Target, the DUF1971 domain-containing protein from Gammaproteobacteria: QDFRGGSAAGVFGQLCVMEGTVTYYGFTDENATEPEIKVVINAGAFATSPPQYWHRVELSDDAQFNINFWVAPDFSGEKVYSTKK
Starting antibody Fv, with VH residues prefixed H: and VL residues prefixed L:, each chain numbered sequentially: VH: QVQLQQSGTELMRPGASVKISCKAFGYTFTSYAMNWMKQRPGQGLDWIGYIIPSPIFITNNRKFKGKATLTVDRSSSTAYMELSSLTSEDSAVYYCARSDLDDNALDYWGQGTLVTVSA VL: DIVLTQSPTYLAVSLGQRATISCRASESIYDEDINFLHWYQQKPGQPPKLLIYRASTLASGIPARFSGSGSRTDFTLTINPVETDDVATYYCQQGLYMPFTFGSGTKLEIK

Folding the sequences together gives this model.
Amino acid sequence: QDFRGGSAAGVFGQLCVMEGTVTYYGFTDENATEPEIKVVINAGAFATSPPQYWHRVELSDDAQFNINFWVAPDFSGEKVYSTKK
Amino acid sequence: QVQLQQSGTELMRPGASVKISCKAFGYTFTSYAMNWMKQRPGQGLDWIGYIIPSPIFITNNRKFKGKATLTVDRSSSTAYMELSSLTSEDSAVYYCARSDLDDNALDYWGQGTLVTVSA
Amino acid sequence: DIVLTQSPTYLAVSLGQRATISCRASESIYDEDINFLHWYQQKPGQPPKLLIYRASTLASGIPARFSGSGSRTDFTLTINPVETDDVATYYCQQGLYMPFTFGSGTKLEIK
């Protein structure tokens, strides 16, 4: 499964894994075929990715996670999705 | 020669915040992740998280959610960790260490920063 | 979290003999032809020092009497022969699954 996206300028994406495993792949740009970042995130960790960053995620069958978005200092995050695949 | 130099000992009161620095020398700062570890006296090591300086990518141990905030200043090749709402449980030696992105081995460590939080 | 179980917790070895330290992971830490198991030595008052990475590769500047073996879940650090400079605590660490985790340590003493 491929969840590709980039957040708006100044918006950080926070991936919180509650169950299973999420593998995050980061790319230098939208045309790159090979990732520059690969991280394997189990329940018990969360990751924060930069604004406007091209990435994909792969989910384990039992993965459960939330994505929150954070804006520059003095802003609160907004939960967007929680999916299981 | 690769070297990580950490800021000095911190004597803190409960409820305060402290920001620890880790200045990197002798390598391309943006090519490695900077990790932070906690070690209480006579105890093992807890991984707090790491930060990739470019692009900014942070991964945190959930055990330290709301406790530790990781940042970098690329222009000075310095990584920072801020510990908030300090309690006696935060009294420990804190280490920075860089890791290779391919295997996450921690090949160079700072000298450690002792944080003591009064009871 | 991946649990790394080290054994023994304490190890006393005569000078010149072989020391063997075990690290077992709660699940495989092998991916893309890499075993993400690394070994560290820590002496009192000092940061840990990398000895072995990727299970079996000797880190720069580490004496050849240190070696590592194993794969997937079962790993071994061997010190042969043991010298007085080897009195320290040894930790294994896995670097595949976040959060990264350490073994609880093995304290080596000369008897």
């Amino acid at each position: 499964q491929d969840f590709r996206g980039g957040s708006a300028a100044g918006v950080f994406g926070q991936l919180c894994v509650m169950e299973g495993t999420v593998t995050y792949y980061g790319f230098t740009d939208e045309n790159a075929t090979e990732p520059e970042i690969k991280v394997v995130i189990n329940a018990g960790a969360f990751a924060t990715s930069p604004p406007q960053y091209w990435h994909r995620v792969e989910l384990s069958d039992d993965a459960q996670f939330n994505i929150n978005f954070w804006v520059a200092p003095d802003f609160s995050g907004e939960k967007v999705y929680s999916t299981k695949k | 020669q690769v070297q990580l130099q950490q800021s000095g000992t911190e004597l803190m009161r409960p409820g305060a915040s402290v920001k620890i620095s880790c200045k990197a020398f002798g390598y391309t700062f943006t090519s490695y992740a900077m990790n932070w570890m906690k070690q209480r006296p006579g105890q093992g090591l807890d991984w707090i998280g790491y930060i990739i300086p470019s692009p900014i990518f942070i991964t945190n141990n959930r055990k330290f959610k709301g406790k530790a905030t990781l940042t970098v200043d690329r222009s000075s090749s310095t990584a920072y960790m801020e510990l908030s709402s300090l309690t006696s449980e935060d009294s420990a030696v804190y280490y920075c260490a860089r890791s290779d992105l391919d295997d996450n081995a921690l090949d160079y460590w700072g000298q450690g920063t002792l944080v003591t939080v009064s009871a | 979290d991946i649990v790394l179980t080290q054994s023994p917790t304490y190890l006393a070895v005569s000078l010149g003999q072989r020391a063997t330290i075990s690290c077992r992971a709660s699940e495989s830490i092998y991916d893309e032809d890499i075993n993400f198991l690394h070994w560290y030595q820590q002496k009192p008052g000092q940061p840990p020092k990398l000895l072995i990475y990727r299970a079996s590769t000797l880190a720069s500047g580490i004496p050849a009497r240190f070696s590592g073996s194993g794969s997937r879940t079962d790993f071994t650090l061997t010190i042969n022969p043991v010298e007085t400079d080897d009195v320290a605590t040894y930790y294994c660490q896995q670097g595949l699954y976040m959060p990264f985790t350490f073994g609880s340590g093995t304290k080596l003493e000369i008897k």
Every structure and every binding outcome below is computed by a model, not measured at the bench.

The first variant carries H:I58K/H:L101I, and it performs on a par with the parent sequence, here the starting design. H:Ile58 sits in CDR-H2 and pairs with the target's Thr48 through a backbone-to-backbone hydrogen bond. Lys58 keeps that bond, which probably explains why swapping a greasy side chain for a charged one costs so little. H:Leu101, in CDR-H3, has no steady target contact; Ile101 only grazes target Glu36. The parent stays unchanged.

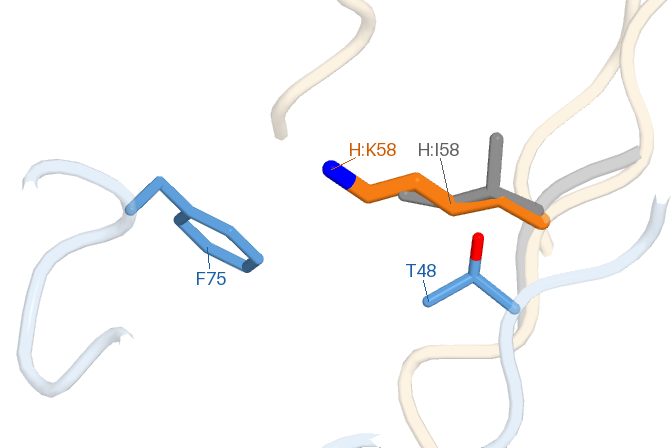
H:I58K, with the old side chain in gray, the new one in orange and target residues Thr48 and Phe75 in blue. The close-ups each come from a single predicted structure, whose polar contacts are dashed; only those that persist from model to model count as bonds in the text.

Two CDR-H2 positions change together in H:P55Y/H:F57W. This variant underperforms the parent in silico. H:Pro55 packs against target Ile37 and Tyr53, whereas Tyr55 turns to Glu36, packing on it and forming a hydrogen bond. H:Phe57 lies against target Tyr24, Val39, Ala47 and Ser49; Trp57 keeps all of these and adds Ile37. The new contacts do not make up for whatever is lost, and the pair leaves it open which mutation does the harm. The starting sequence remains the parent.

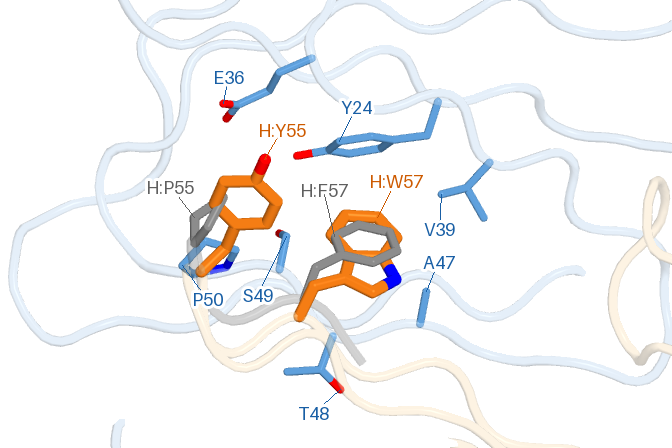
H:P55Y and H:F57W, drawn with target residues Tyr24, Glu36, Val39, Ala47, Thr48, Ser49 and Pro50.

Next comes H:F57R on its own, which is expected to be a much weaker binder than the parent. Phe57 fills a largely apolar patch made by target Tyr24, Val39, Ala47 and Ser49. With Arg there, the model no longer settles on a reliable placement, so no replacement contacts can be read. A likely reason is that a positive charge is poorly suited to a surface that favors an aromatic ring. The mutation is not carried forward.

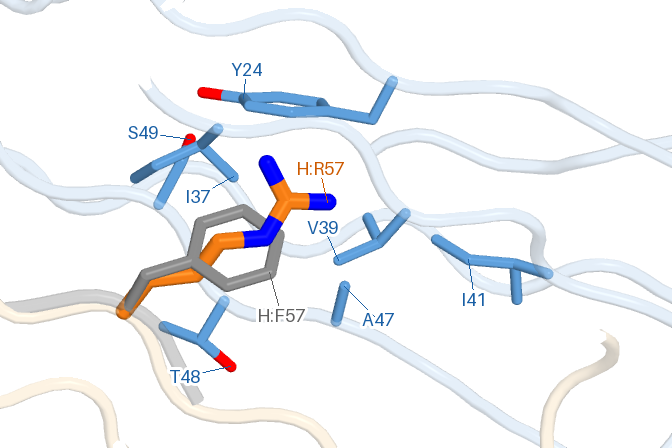
H:F57R laid onto the parent's pose, near target residues Tyr24, Ile37, Val39, Ile41, Ala47, Thr48 and Ser49.

H:F57G/H:T59S also falls far below the parent in silico. Gly57 has no side chain to cover the patch that Phe57 occupies. H:Thr59, two positions along in CDR-H2, makes only light contact with target Ala45, Phe46 and Ala47, and Ser59 is slightly smaller. The predicted complex is too uncertain to show new contacts for either residue. Loss of the aromatic ring is a plausible cause, but the pair does not isolate it. The parent is kept.

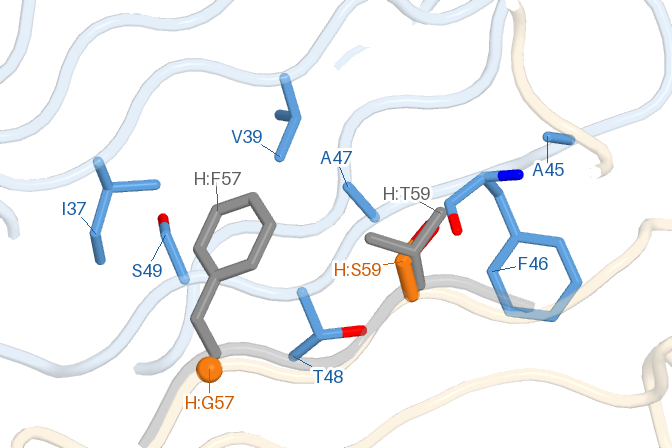
H:F57G and H:T59S laid onto the parent's pose, with target residues Ile37, Val39, Ala45, Phe46, Ala47, Thr48 and Ser49.

The same serine returns beside a light-chain change in H:T59S/L:P99E, and this variant is expected to bind far more weakly than the parent. L:Pro99, in CDR-L3, packs against target Gly44, while H:Thr59 lightly touches Ala45, Phe46 and Ala47. Neither Ser59 nor Glu99 is placed reliably. A charged Glu may sit badly where a compact, apolar Pro was, though Ser59 could share the blame. Neither mutation is retained.

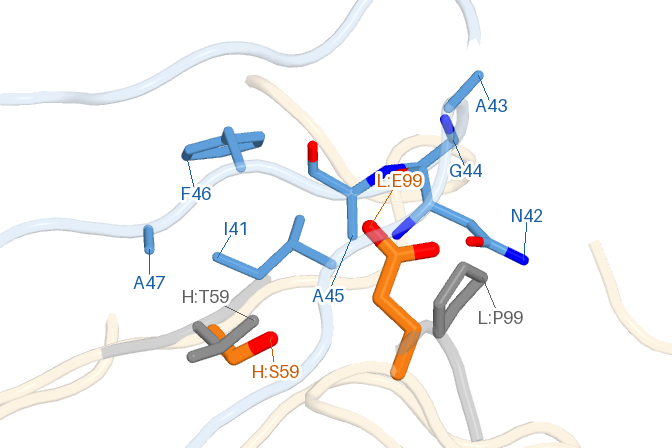
L:P99E and H:T59S laid onto the parent's pose, with target residues Ile41, Asn42, Ala43, Gly44, Ala45, Phe46 and Ala47.

L:L96M, a single mutation in CDR-L3, leaves predicted binding essentially unchanged. Leu96 only brushes the target's Val40, and Met96 does the same. One flexible apolar side chain replaces another at the rim of the contact, so there is little to gain or lose. The parent still stands.

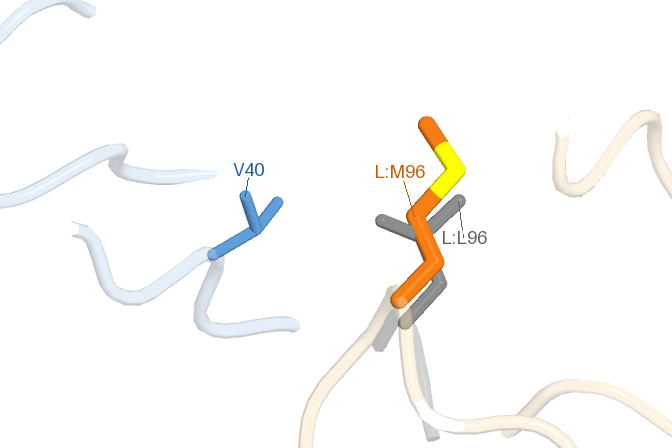
L:L96M, drawn with target residue Val40.

In H:P55V/H:I58K, a small branched residue replaces proline while Lys58 reappears. The variant matches the parent in silico. Val55 keeps the packing on target Tyr53 but gives up Ile37, which H:Phe57 now covers instead. Lys58 again holds the backbone hydrogen bond with Thr48, and L:Pro99 gains packing on Ala45. This handover of Ile37 from one CDR-H2 residue to another may be why the result is level. The design carried forward does not change.

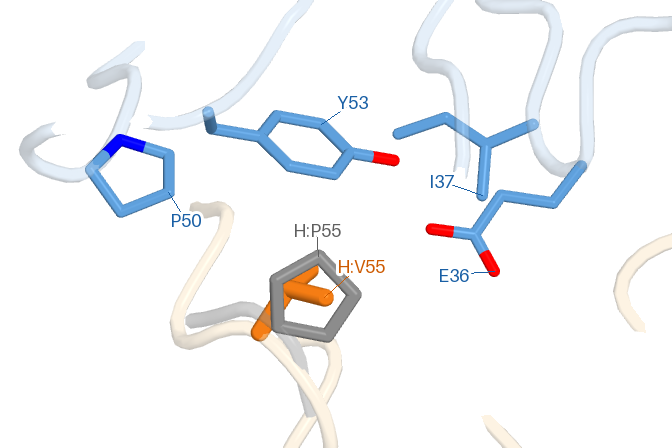
H:P55V, drawn with target residues Glu36, Ile37, Pro50 and Tyr53.

H:F57D/L:M98G changes one residue in each chain and is expected to be a far weaker binder. Asp57 puts a negative charge in place of the ring that packs on target Tyr24, Val39, Ala47 and Ser49. L:Met98, in CDR-L3, packs on Val39 and makes backbone hydrogen bonds with Val40 and Asn42; Gly98 has no side chain to offer Val39. The model finds no dependable arrangement for the variant. Both changes remove apolar surface, and their effects cannot be separated. The parent remains in place.

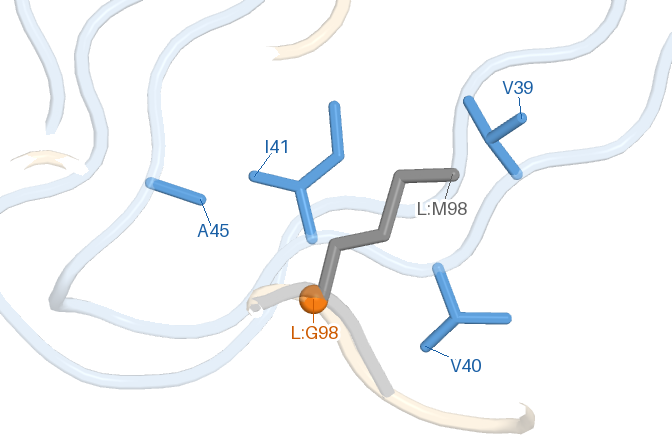
L:M98G laid onto the parent's pose, with target residues Val39, Val40, Ile41 and Ala45.

With H:F57N alone, the variant again underperforms by a wide margin. Asn is uncharged, so charge cannot be the whole problem at this position. It is smaller and more polar than Phe, and it probably cannot replace the ring's packing against Tyr24, Val39, Ala47 and Ser49 of the target. The predicted placement is too unsure to say what Asn57 touches instead. Phe57 stays.

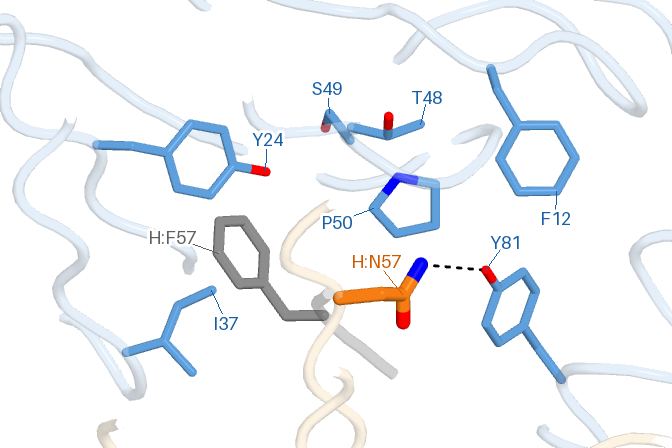
H:F57N, drawn with target residues Phe12, Tyr24, Ile37, Thr48, Ser49, Pro50 and Tyr81.

L:L96I revisits the CDR-L3 position that grazes target Val40, and there is no meaningful difference from the parent. Ile96 makes the same glancing contact as Leu96. As with Met, exchanging apolar side chains here seems to matter little because the residue contributes little to the modelled interface. The parent is unaltered.

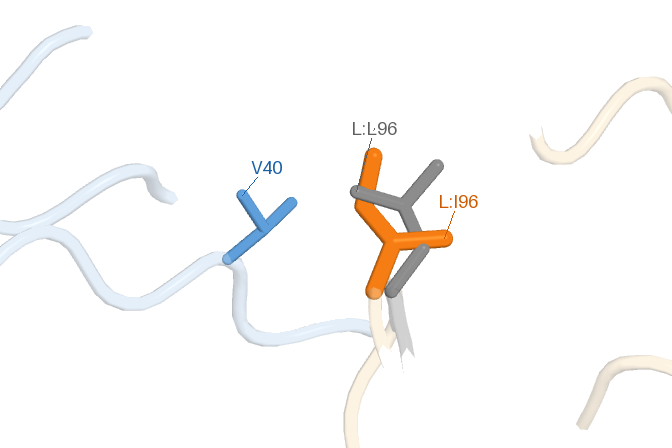
L:L96I, drawn with target residue Val40.

H:T59Y tests a large aromatic residue in CDR-H2, and it is expected to be a much weaker binder than the parent. Thr59 lies lightly against target Ala45, Phe46 and Ala47. Tyr is far bulkier, and the likeliest reading is that this close-set spot has no room for it. No trustworthy placement emerges, so a specific clash cannot be named. Thr59 is kept.

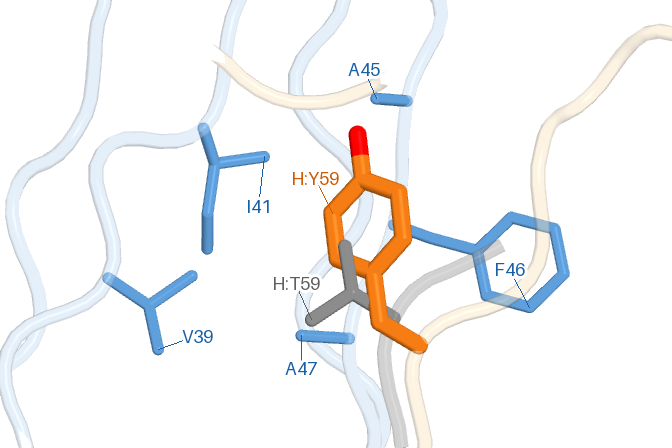
H:T59Y, drawn with target residues Val39, Ile41, Ala45, Phe46 and Ala47.

H:P55W/H:F57W places two tryptophans in CDR-H2, and it falls far short of the parent in silico. The parent's Pro55 packs on target Ile37 and Tyr53, and its Phe57 on Tyr24, Val39, Ala47 and Ser49; neither Trp is confidently placed. Trp57 alongside Tyr55 was also worse, but less severely. That comparison suggests Trp55 is the poorer partner, perhaps because of its bulk. Neither mutation is adopted.

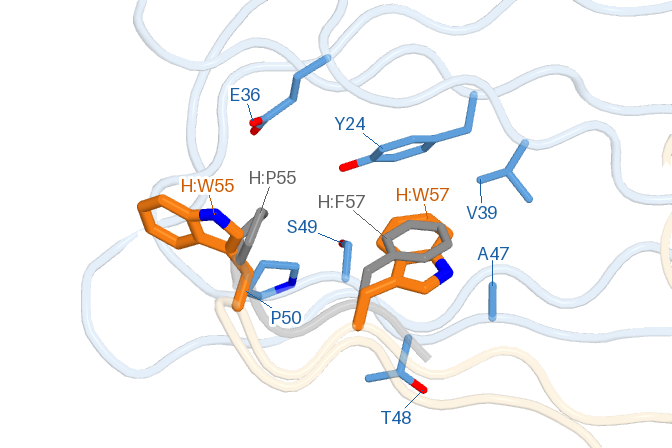
H:P55W and H:F57W, drawn with target residues Tyr24, Glu36, Val39, Ala47, Thr48, Ser49 and Pro50.

H:I58T/L:P99F is another variant expected to bind far more weakly. Ile58 shares a backbone hydrogen bond with target Thr48, and L:Pro99 packs on Gly44, but the model commits to no position for Thr58 or Phe99. Lys58 was tolerated in two earlier pairs, so losing Ile's apolar side chain need not be costly. That raises suspicion about the bulkier Phe99, without proving it. The parent holds.

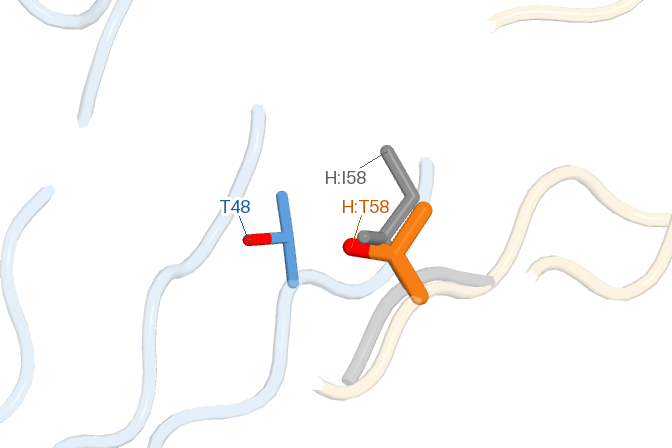
H:I58T, drawn with target residue Thr48.

H:P55I/L:M98V outperforms the parent in silico and becomes the new parent sequence. Ile55 retains packing on target Tyr53 and leaves Ile37 to H:Phe57, which now packs there. Val98 preserves the backbone hydrogen bonds with Val40 and Asn42, while its side chain trades packing on Val39 for Ala45. Both replacements are compact and apolar, which suits these surroundings. The contacts shift more than they grow, however, so they do not fully explain the gain, and neither mutation can claim it alone.

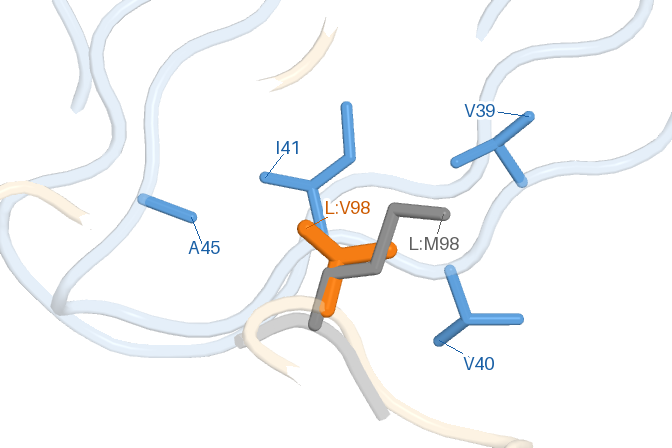
L:M98V, drawn with target residues Val39, Val40, Ile41 and Ala45.

Against this new parent, L:D31E makes no real difference. L:Asp31, in CDR-L1, forms a salt bridge with the target's Lys38, and Glu31 forms it too. The two acids carry the same charge, so the extra length of Glu appears to bring neither benefit nor penalty. Asp31 is left in place.

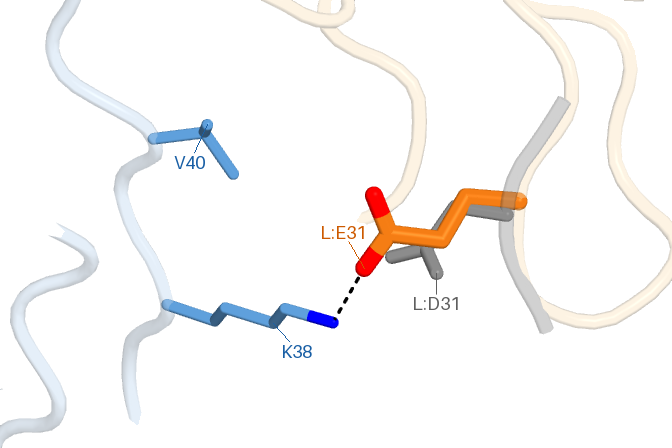
L:D31E, drawn with target residues Lys38 and Val40.

H:T59V, again in CDR-H2, is predicted to be a stronger binder than the parent and is carried forward. Thr59 packs on target Ala47; Val59 spreads lighter contact over Val39, Ala45, Phe46 and Ala47. Val is close to Thr in size but less polar, a sensible match for these mostly apolar neighbors. Elsewhere, the side chain of H:Arg62 gains a hydrogen bond to the backbone of Ala43, L:Tyr97 packs on Thr21, and L:Val98 packs on Val39. These shifts may contribute as well.

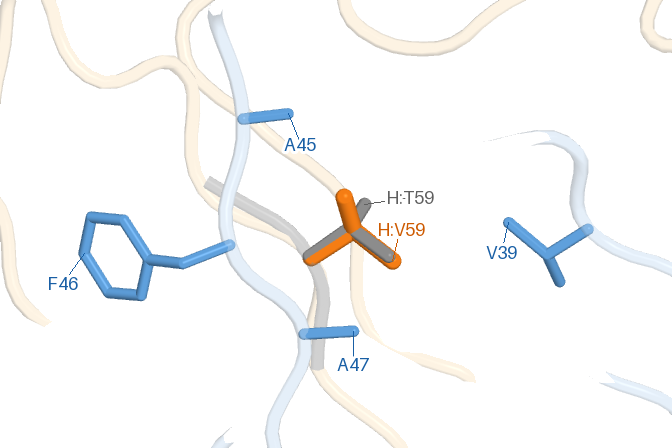
H:T59V, drawn with target residues Val39, Ala45, Phe46 and Ala47.

The overall best design combines H:P55I, H:T59V and L:M98V, and its computed advantage over the starting sequence is large: VH: QVQLQQSGTELMRPGASVKISCKAFGYTFTSYAMNWMKQRPGQGLDWIGYIIPSIIFIVNNRKFKGKATLTVDRSSSTAYMELSSLTSEDSAVYYCARSDLDDNALDYWGQGTLVTVSA VL: DIVLTQSPTYLAVSLGQRATISCRASESIYDEDINFLHWYQQKPGQPPKLLIYRASTLASGIPARFSGSGSRTDFTLTINPVETDDVATYYCQQGLYVPFTFGSGTKLEIK

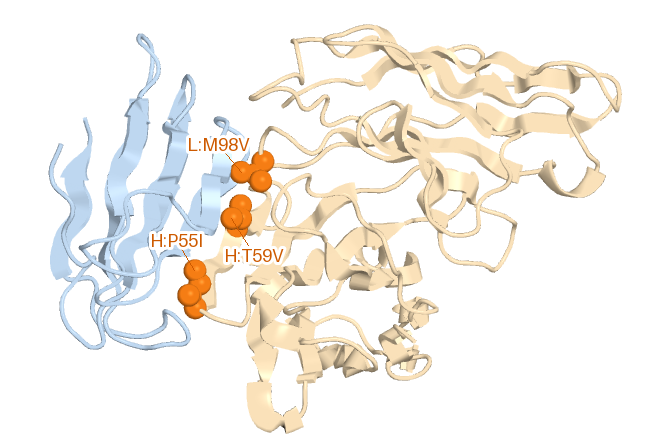
The whole final complex, with the target pale blue, the binder pale orange and the side chains that differ from the start shown as orange spheres.

The predictions favor a binder that lays compact, apolar side chains along the target's Ile37–Ser49 stretch. H:57 is the clearest anchor: it calls for Phe, since Arg and Asn alone fare far worse, Gly and Asp do so in pairs, and Trp has not succeeded in either pairing. H:59 favors small, branched, apolar Val over Thr and rejects bulky Tyr; Ser remains unresolved because it was never tried alone. At H:55, Ile belongs to an improved pair and Val to a neutral one, while the variants with Tyr or Trp lose ground.

On the light chain, Val is favored at L:98 with the same doubt about shared credit, and Pro99 is best left alone, as Glu and Phe both appear in failed pairs. An acid at L:31, either Asp or Glu, suits target Lys38; L:Glu32 also pairs with that lysine but is untested. H:58 tolerates Lys while its backbone holds Thr48, and L:96 accepts Leu, Met or Ile with little effect. The main things to avoid are charge or lost bulk at H:57 and oversized side chains at H:59.